User: The target is an XRE family transcriptional regulator from Lachnospiraceae: MCLDKGYSDSIPCNDMTELGAIIKTAMTEQSLSLRKLSELSGISSASISRILSNKQPANIHHLQVFSKQLNIPIEQLLNSVGIGVSEKMNTDSNIIMNMICDVLKSFDLELDEIINDIQKELKKYELYAKTSAGKDLILNNFVSKLNELNGAGAIINQLNALFELFRSKDIEPGAKAVIGSTLLYFIHMPDAIPDYAFPIGYLDDAIAVTLTVNRLSQEFHISL

The starting minibinder has 64 residues: SRELRIQLISKVIQLDQIFQEFKRKKAAGLLSKKQIMAYKRTLYNLIVDILILMRAIDVEERNQ

Co-folded model of the target and the binder:
């Protein structure tokens, strides 16, 4: 994305965005005016003009709408803004994890420290989950706690899947304890990250679920 | 699946765009404490979505 806000309006330069060129070419090929694209997209003509002249960055909504209205593959538009979405880029989880680490560092959080703290708590809850008191706590509190959760539907599904496995009579006791550790963590929601609001707490739970699912796969050959 | 990867890419792009805007505005001193918390909430929710999608893709590919 070009950050030079001082370049001249309407004059192409080496800072001219690839996105602007792609959009203008598609508009010309389809005989669409700026006004007509604005009508079809629901994006103001002023915003489209600023995006095409690199005076405003396109967001994901802009790209999705341009892709739909101009019949341009979304991958082409994503590439044009400098975000590699090739199949090689798509499969490189290290790049994604580095981005996550950078975001967390901007809030004085280290991903490795967060993971380590969660692992310590999960180890303590794993021992407690083996006890009848720990099992009763899970059985008596999980559903009520889950019903308080709003937002990320996928984590709710994962937590439900873990709870159903926990209650299965066929589950190996070691795996049951590992699952129980995450269910207890969720019920208690220990704060490895400062909790200023309910949605921020989902990060801890997502990490705990990921760690547990990985352990179930590697140690017990259970796929979720 | 291709659908899960498209969703992942969309979330990663949102994370990058919002984070770059956050960094720029924070360095310029343009953010109140309330605005910083709103960015933090949004960025954390995107991270959660990304982690869940990466796991879902990993599980699906192992089952192939």
């Amino acid at each position: 994305m070009c950050l030079d806000k001082g370049y001249s309006d309407s004059i192409p330069c080496n800072d001219m965005t690839e996105l602007g060129a792609i959009i203008k070419t598609a508009m010309t090929e389809q005989s669409l005016s700026l006004r007509k694209l604005s009508e079809l997209s629901g994006i103001s003509s002023a915003s489209i003009s600023r995006i095409l002249s690199n005076k405003q960055p396109a967001n994901i909504h802009h790209l999705q709408v341009f892709s739909k209205q101009l019949n341009i593959p979304i991958e082409q538009l994503l590439n044009s803004v400098g975000i590699g979405v090739s199949e090689k880029m798509n499969t490189d989880s290290n790049i994604i994890m580095n981005m996550i680490c950078d975001v967390l560092k901007s809030f004085d959080l280290e991903l490795d420290e967060i993971i380590n703290d969660i692992q310590k708590e999960l180890k303590k809850y794993e021992l407690y989950a083996k006890t009848s008191a720990g099992k009763d706590l899970i059985l008596n509190n999980f559903v009520s706690k889950l019903n308080e959760l709003n937002g990320a539907g996928a984590i709710i599904n994962q937590l439900n899947a873990l709870f159903e496995l926990f209650r299965s009579k066929d589950i190996e006791p070691g795996a049951k304890a590992v699952i129980g550790s995450t269910l207890l963590y969720f019920i208690h929601m220990p704060d490895a990250i400062p909790d200023y609001a309910f949605p921020i707490g989902y990060l801890d739970d997502a990490i705990a679920v990921t760690l547990t699912v990985n352990r179930l796969s590697q140690e017990f050959h259970i796929s979720l | 699946s291709r659908e899960l990867r498209i969703q992942l890419i969309s979330k990663v792009i949102q994370l990058d765009q919002i984070f770059q805007e956050f960094k720029r505005k924070k360095a310029a001193g343009l953010l109140s404490k309330k605005q910083i918390m709103a960015y933090k909430r949004t960025l954390y929710n995107l991270i959660v979505d990304i982690l869940i999608l990466m796991r879902a893709i990993d599980v699906e590919e192992r089952n192939q």

Where do they meet?

Model: Nothing here is measured in a lab; structures and outcomes alike are computed predictions. The binder's first helix lies against target I60, L78, V85 and M99. Its second follows a largely nonpolar surface from target F107 past L203 and A206 to V213. Each variant is compared with the parent sequence, meaning the best design so far.

User: Binder R55, in the second helix, touches target V213. Does R55L do anything to predicted binding?

Model: Yes, it strengthens it greatly. L55 rests against target V209, T210 and V213, and binder I52 gains contact with target A206. This mostly nonpolar patch probably suits leucine better than a long, charged arginine. R55L enters the parent sequence.

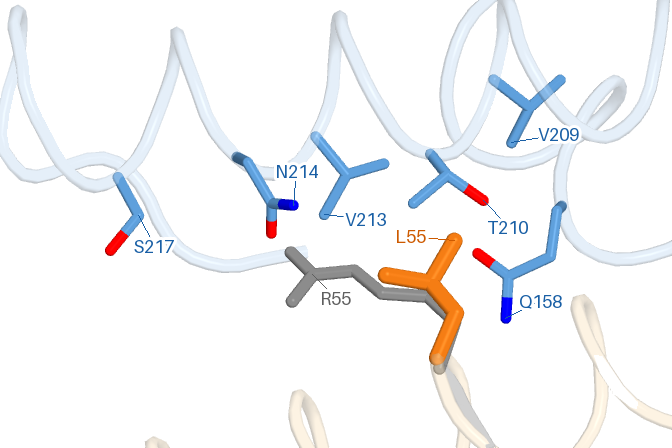
R55L beside target V209, T210 and V213, with the old side chain gray, the new one orange and target residues blue. Each close-up shows one of several predicted models, with close polar atoms joined by dashes; the discussion ignores those that don't recur across predictions.

User: Binder D16 touches target M99, K40 meets target F107 and F198, and L55 covers the patch just described. With D16E, K40H and L55G together, does the binder hold on any differently?

Model: Yes, it is predicted to lose much of its hold. E16 and H40 keep the same partners, but G55 only grazes target V213. Losing the leucine side chain is a plausible cause, and glycine also tends to destabilize helices, though no change is isolated here. The parent sequence stays.

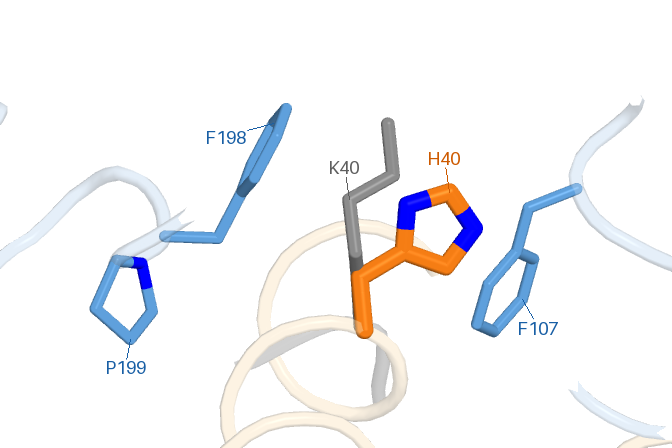
K40H near target F107, F198 and P199.

User: Binder M37, in the second helix, contacts target F198. Does M37Y weaken binding?

Model: No, predicted binding looks unaffected. Y37 keeps target F198, reaches Y196 and hydrogen-bonds to the backbone of D195. These extra loop contacts bring no clear benefit, so M37 stays.

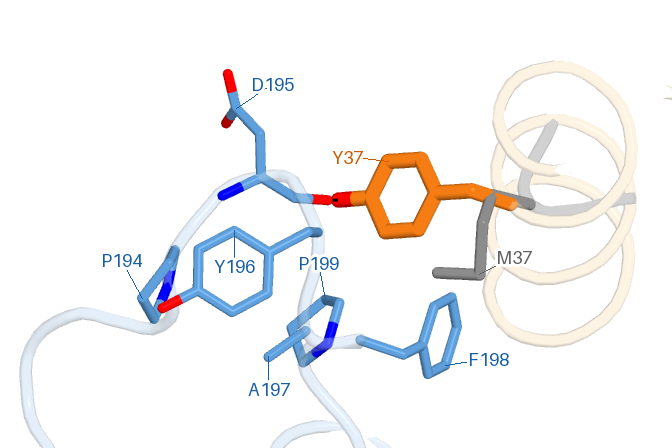
M37Y beside target D195, Y196 and F198.

User: Binder I13 touches target I60 and Q64; F19 meets target D102, V103 and S106; and M54 meets target S93, I96 and M97. Do I13M, F19H and M54R together affect binding at all?

Model: Not really, the prediction is neutral. M13 touches target Q64 and I74, H19 keeps its neighbors while hydrogen-bonding to target S106, and R54 retains target I96 and M97. Each change may be tolerated, or their effects may cancel. None is carried forward.

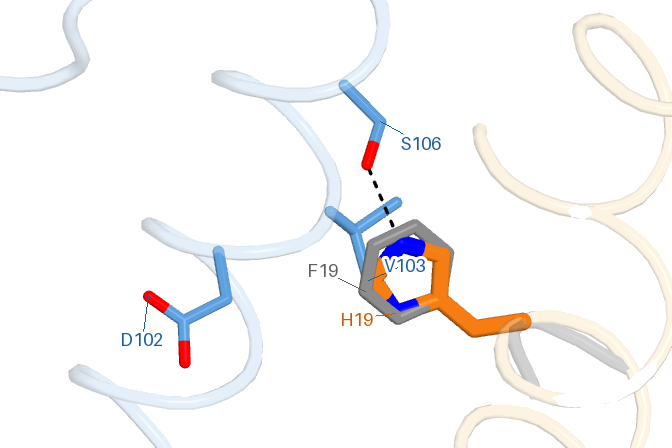
F19H near target D102, V103 and S106, with the old binder overlaid on the new pose.

User: Binder Y44, in the second helix, lies against target L104, F107, L109 and P199. If we swap in Y44D, does the grip change?

Model: Not really; the modelled grip is much as before. D44 gives up those contacts, touching target I200 and hydrogen-bonding to the backbone of G201 instead. The new loop interactions may offset the lost ring. Y44 remains.

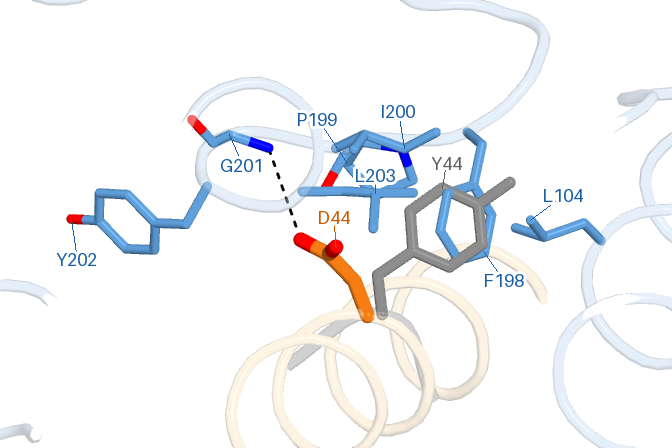
Y44D near target L104, I200 and G201.

User: Binder F22, in the first helix, leans on target F107. Does F22Y weaken binding?

Model: No, computed binding is about the same. Y22 still meets target F107, probably because the ring makes that contact with or without a hydroxyl. The parent sequence keeps F22.

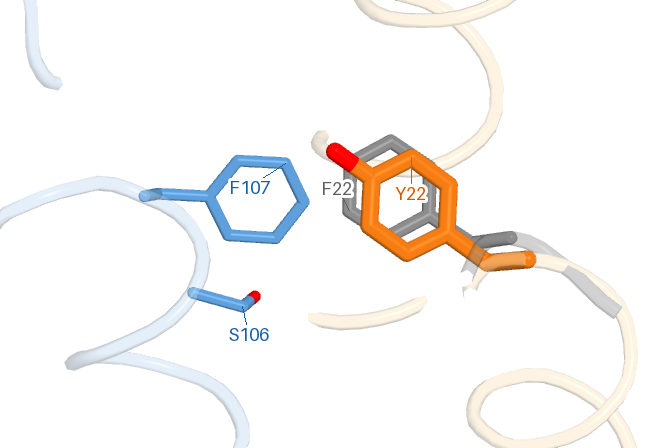
F22Y beside target S106 and F107.

User: Binder I57, late in the second helix, just brushes target N90. Does I57Y do anything to binding?

Model: Not really, it is predicted to be neutral. Y57 reaches target M89, but a contact on this loop may be too peripheral to matter. The change is not kept.

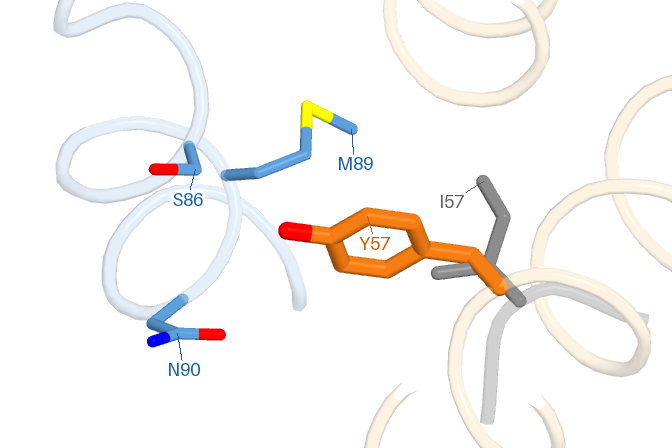
I57Y near target S86, M89 and N90.

User: Binder I36, in the second helix, makes only glancing contact with target F107. With I36M, does the binder hold on differently?

Model: Not really; the expected hold is unchanged. M36 has no lasting target partner, which suggests this position contributes little. I36 stays.

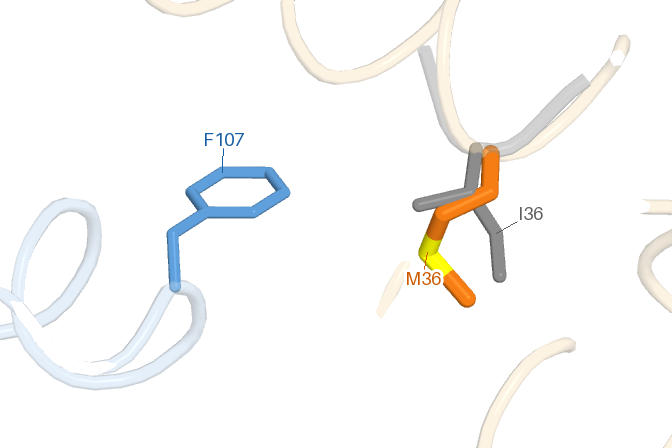
I36M with target F107.

User: Binder I6, early in the first helix, touches target N79. Does I6N weaken binding?

Model: No, binding looks unaffected in the prediction. N6 makes no consistent target contact, while nearby binder I9 picks up target E75 and binder V12 picks up target I60. The helix seems able to manage without the old contact. The parent sequence is unchanged.

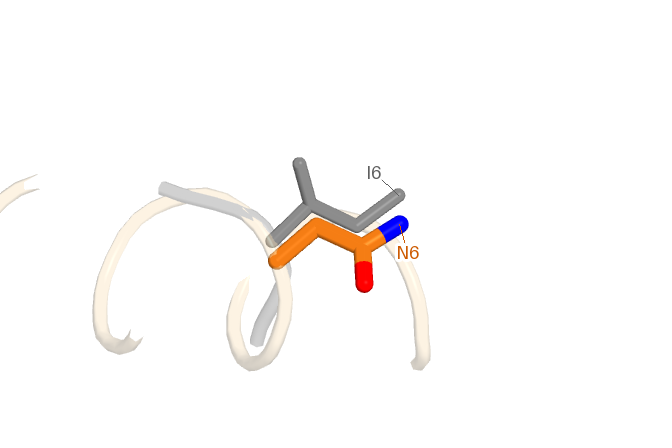
I6N, with the old binder overlaid on the new pose and no target residue close enough to draw.

User: Binder L55 sits against target V209, T210 and V213. Does L55H have any effect on binding?

Model: Yes, it sharply weakens predicted binding. H55 keeps target T210 and V213 but loses V209, and binder R62 loses its hydrogen bond to target N214. A flat, polar ring probably fits this patch poorly. Together with the arginine and glycine results, that suggests a need for nonpolar bulk. L55 stays.

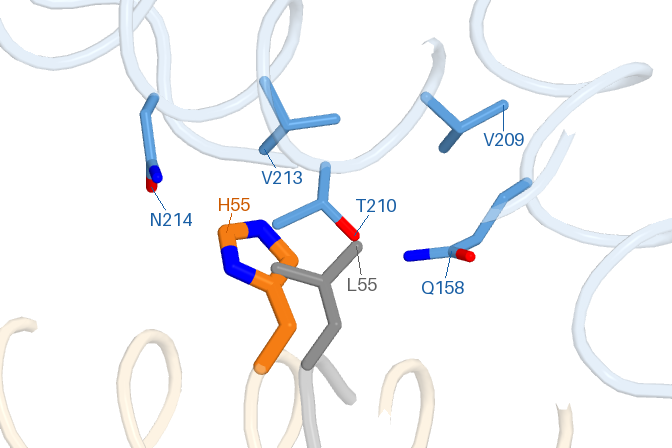
L55H beside target V209, T210, V213 and N214.

User: Binder R5 touches target S86 and N90; V48 meets target Y202, L203 and A206; and R62 touches target S217 and hydrogen-bonds to N214. If we swap in R5H, V48D and R62Y, is the hold any different?

Model: Yes, the predicted hold is far weaker. H5 hydrogen-bonds to target N90, and D48 to the backbone of target Y202 and L203, while Y62 loses the N214 bond and only skims target S217 and S223. Burying aspartate's charge may cost more than its hydrogen bonds repay, but either accompanying change could contribute. All are dropped.

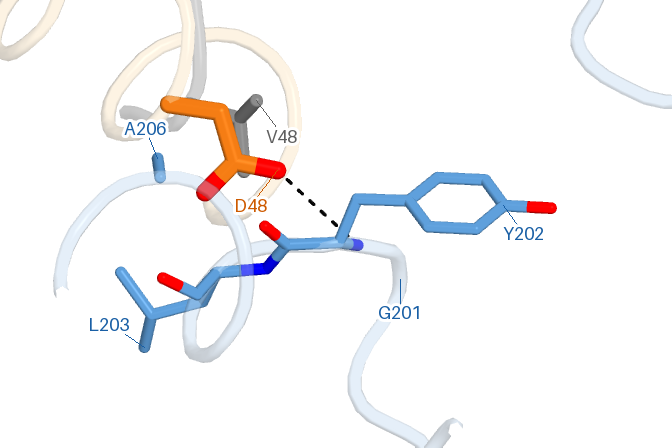
V48D near target Y202, L203 and A206.

User: In the second helix, binder V48 contacts target Y202, L203 and A206, A56 grazes target Q158, and E61 has no regular partner. Do V48A, A56M and E61R weaken binding?

Model: No, together they strengthen predicted binding. A48 touches just target Y202, M56 settles against target Q158, and R61 brushes target M89, N90 and T91. A smaller residue at 48 may let the helix seat differently, and arginine may suit a target loop carrying acidic E87 and D92. The credit cannot be divided, and all three join the parent sequence.

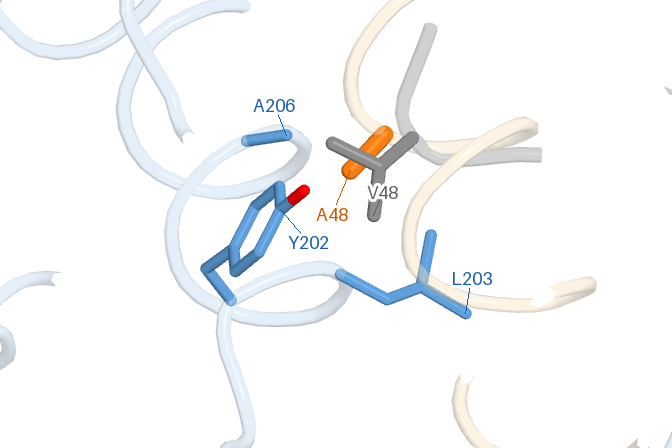
V48A near target Y202, L203 and A206.

User: Binder Y44 now touches target L104, F107, L109, Y196 and L203 and hydrogen-bonds to D195. Does Y44F do anything to binding?

Model: Not really, the computed effect is neutral. F44 loses target D195 and Y196 but keeps the nonpolar neighbors, so the hydroxyl appears dispensable. Y44 is retained.

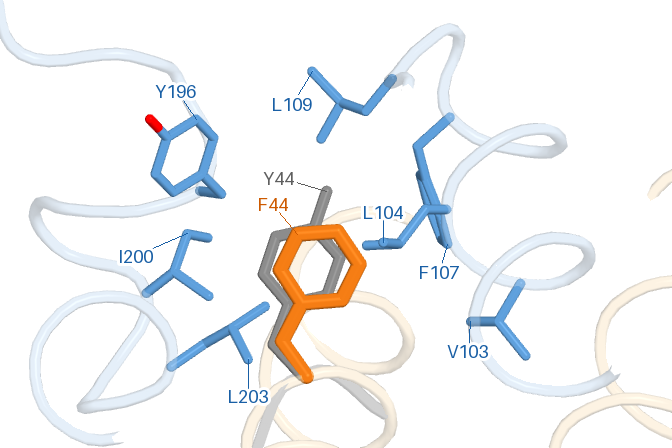
Y44F among target L104, F107, L109 and L203.

User: Binder K40, in the second helix, touches target F107 and forms a salt bridge with target D195. With K40Y, does the binder hold on any differently?

Model: Not really; it is predicted to hold as before. Y40 lies against target F107, F198 and P199, and the added ring contacts may compensate for the lost salt bridge. K40 stays.

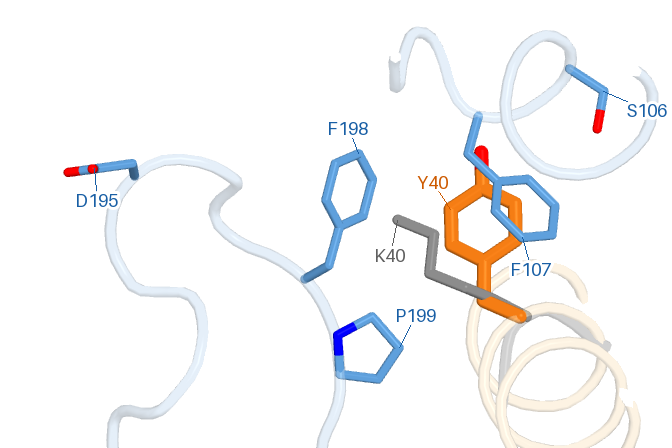
K40Y near target F107, D195, F198 and P199.

User: Binder I13, in the first helix, contacts target I74 and L78, and its backbone hydrogen-bonds to target Q64. Does I13L weaken binding?

Model: No, it strengthens predicted binding. L13 keeps that hydrogen bond and rests against target Q64 and I74. Binder R5 gains a hydrogen bond to the backbone of target V85, and binder L8 and I9 reach target M89. Leucine branches farther from the backbone than isoleucine, which may seat the helix better against that loop. I13L is carried forward.

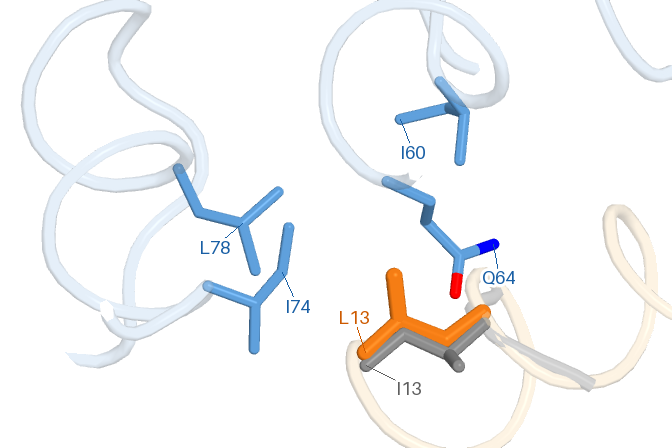
I13L among target I60, Q64, I74 and L78.

User: Which design is best overall?

Model: The one with I13L, V48A, R55L, A56M and E61R. Its interface is confidently predicted, and it ranks far above the start.

Its sequence is: SRELRIQLISKVLQLDQIFQEFKRKKAAGLLSKKQIMAYKRTLYNLIADILILMLMIDVERRNQ

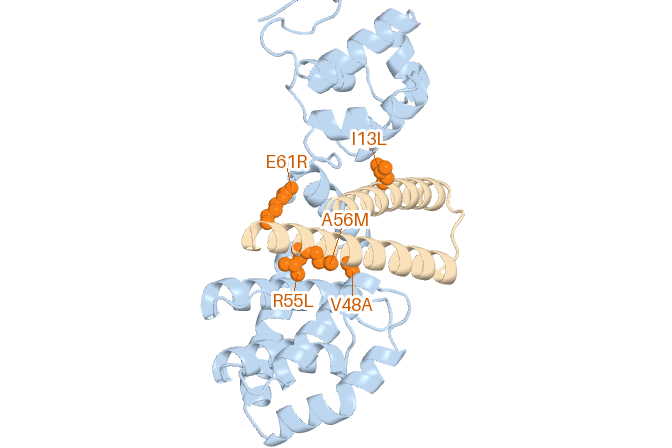
The whole final complex, with the target pale blue, the binder pale orange and side chains that differ from the start as orange spheres.

User: What does this target want from a binder?

Model: Most clearly, the predictions favor leucine at binder position 55, against target T210 and V213. They also favor leucine over isoleucine at 13, beside target Q64 and I74, and binder A48, M56 and R61 as a set.

Nonpolar side chains make up the modelled core: binder V12, L15, F19, L43 and I47 cover the target helix from I96 to F107, and binder I52 meets target I155 and A206. That rests mainly on the structures, since most of these positions are never varied. The changes tried at binder 6, 22, 36, 37, 40, 44 and 57 make little predicted difference, even when they add contacts.

The predictions argue against arginine or histidine at binder 55. With less certainty, because other changes accompany them, they also disfavor glycine there, aspartate at 48 and giving up the hydrogen bond from binder R62 to target N214.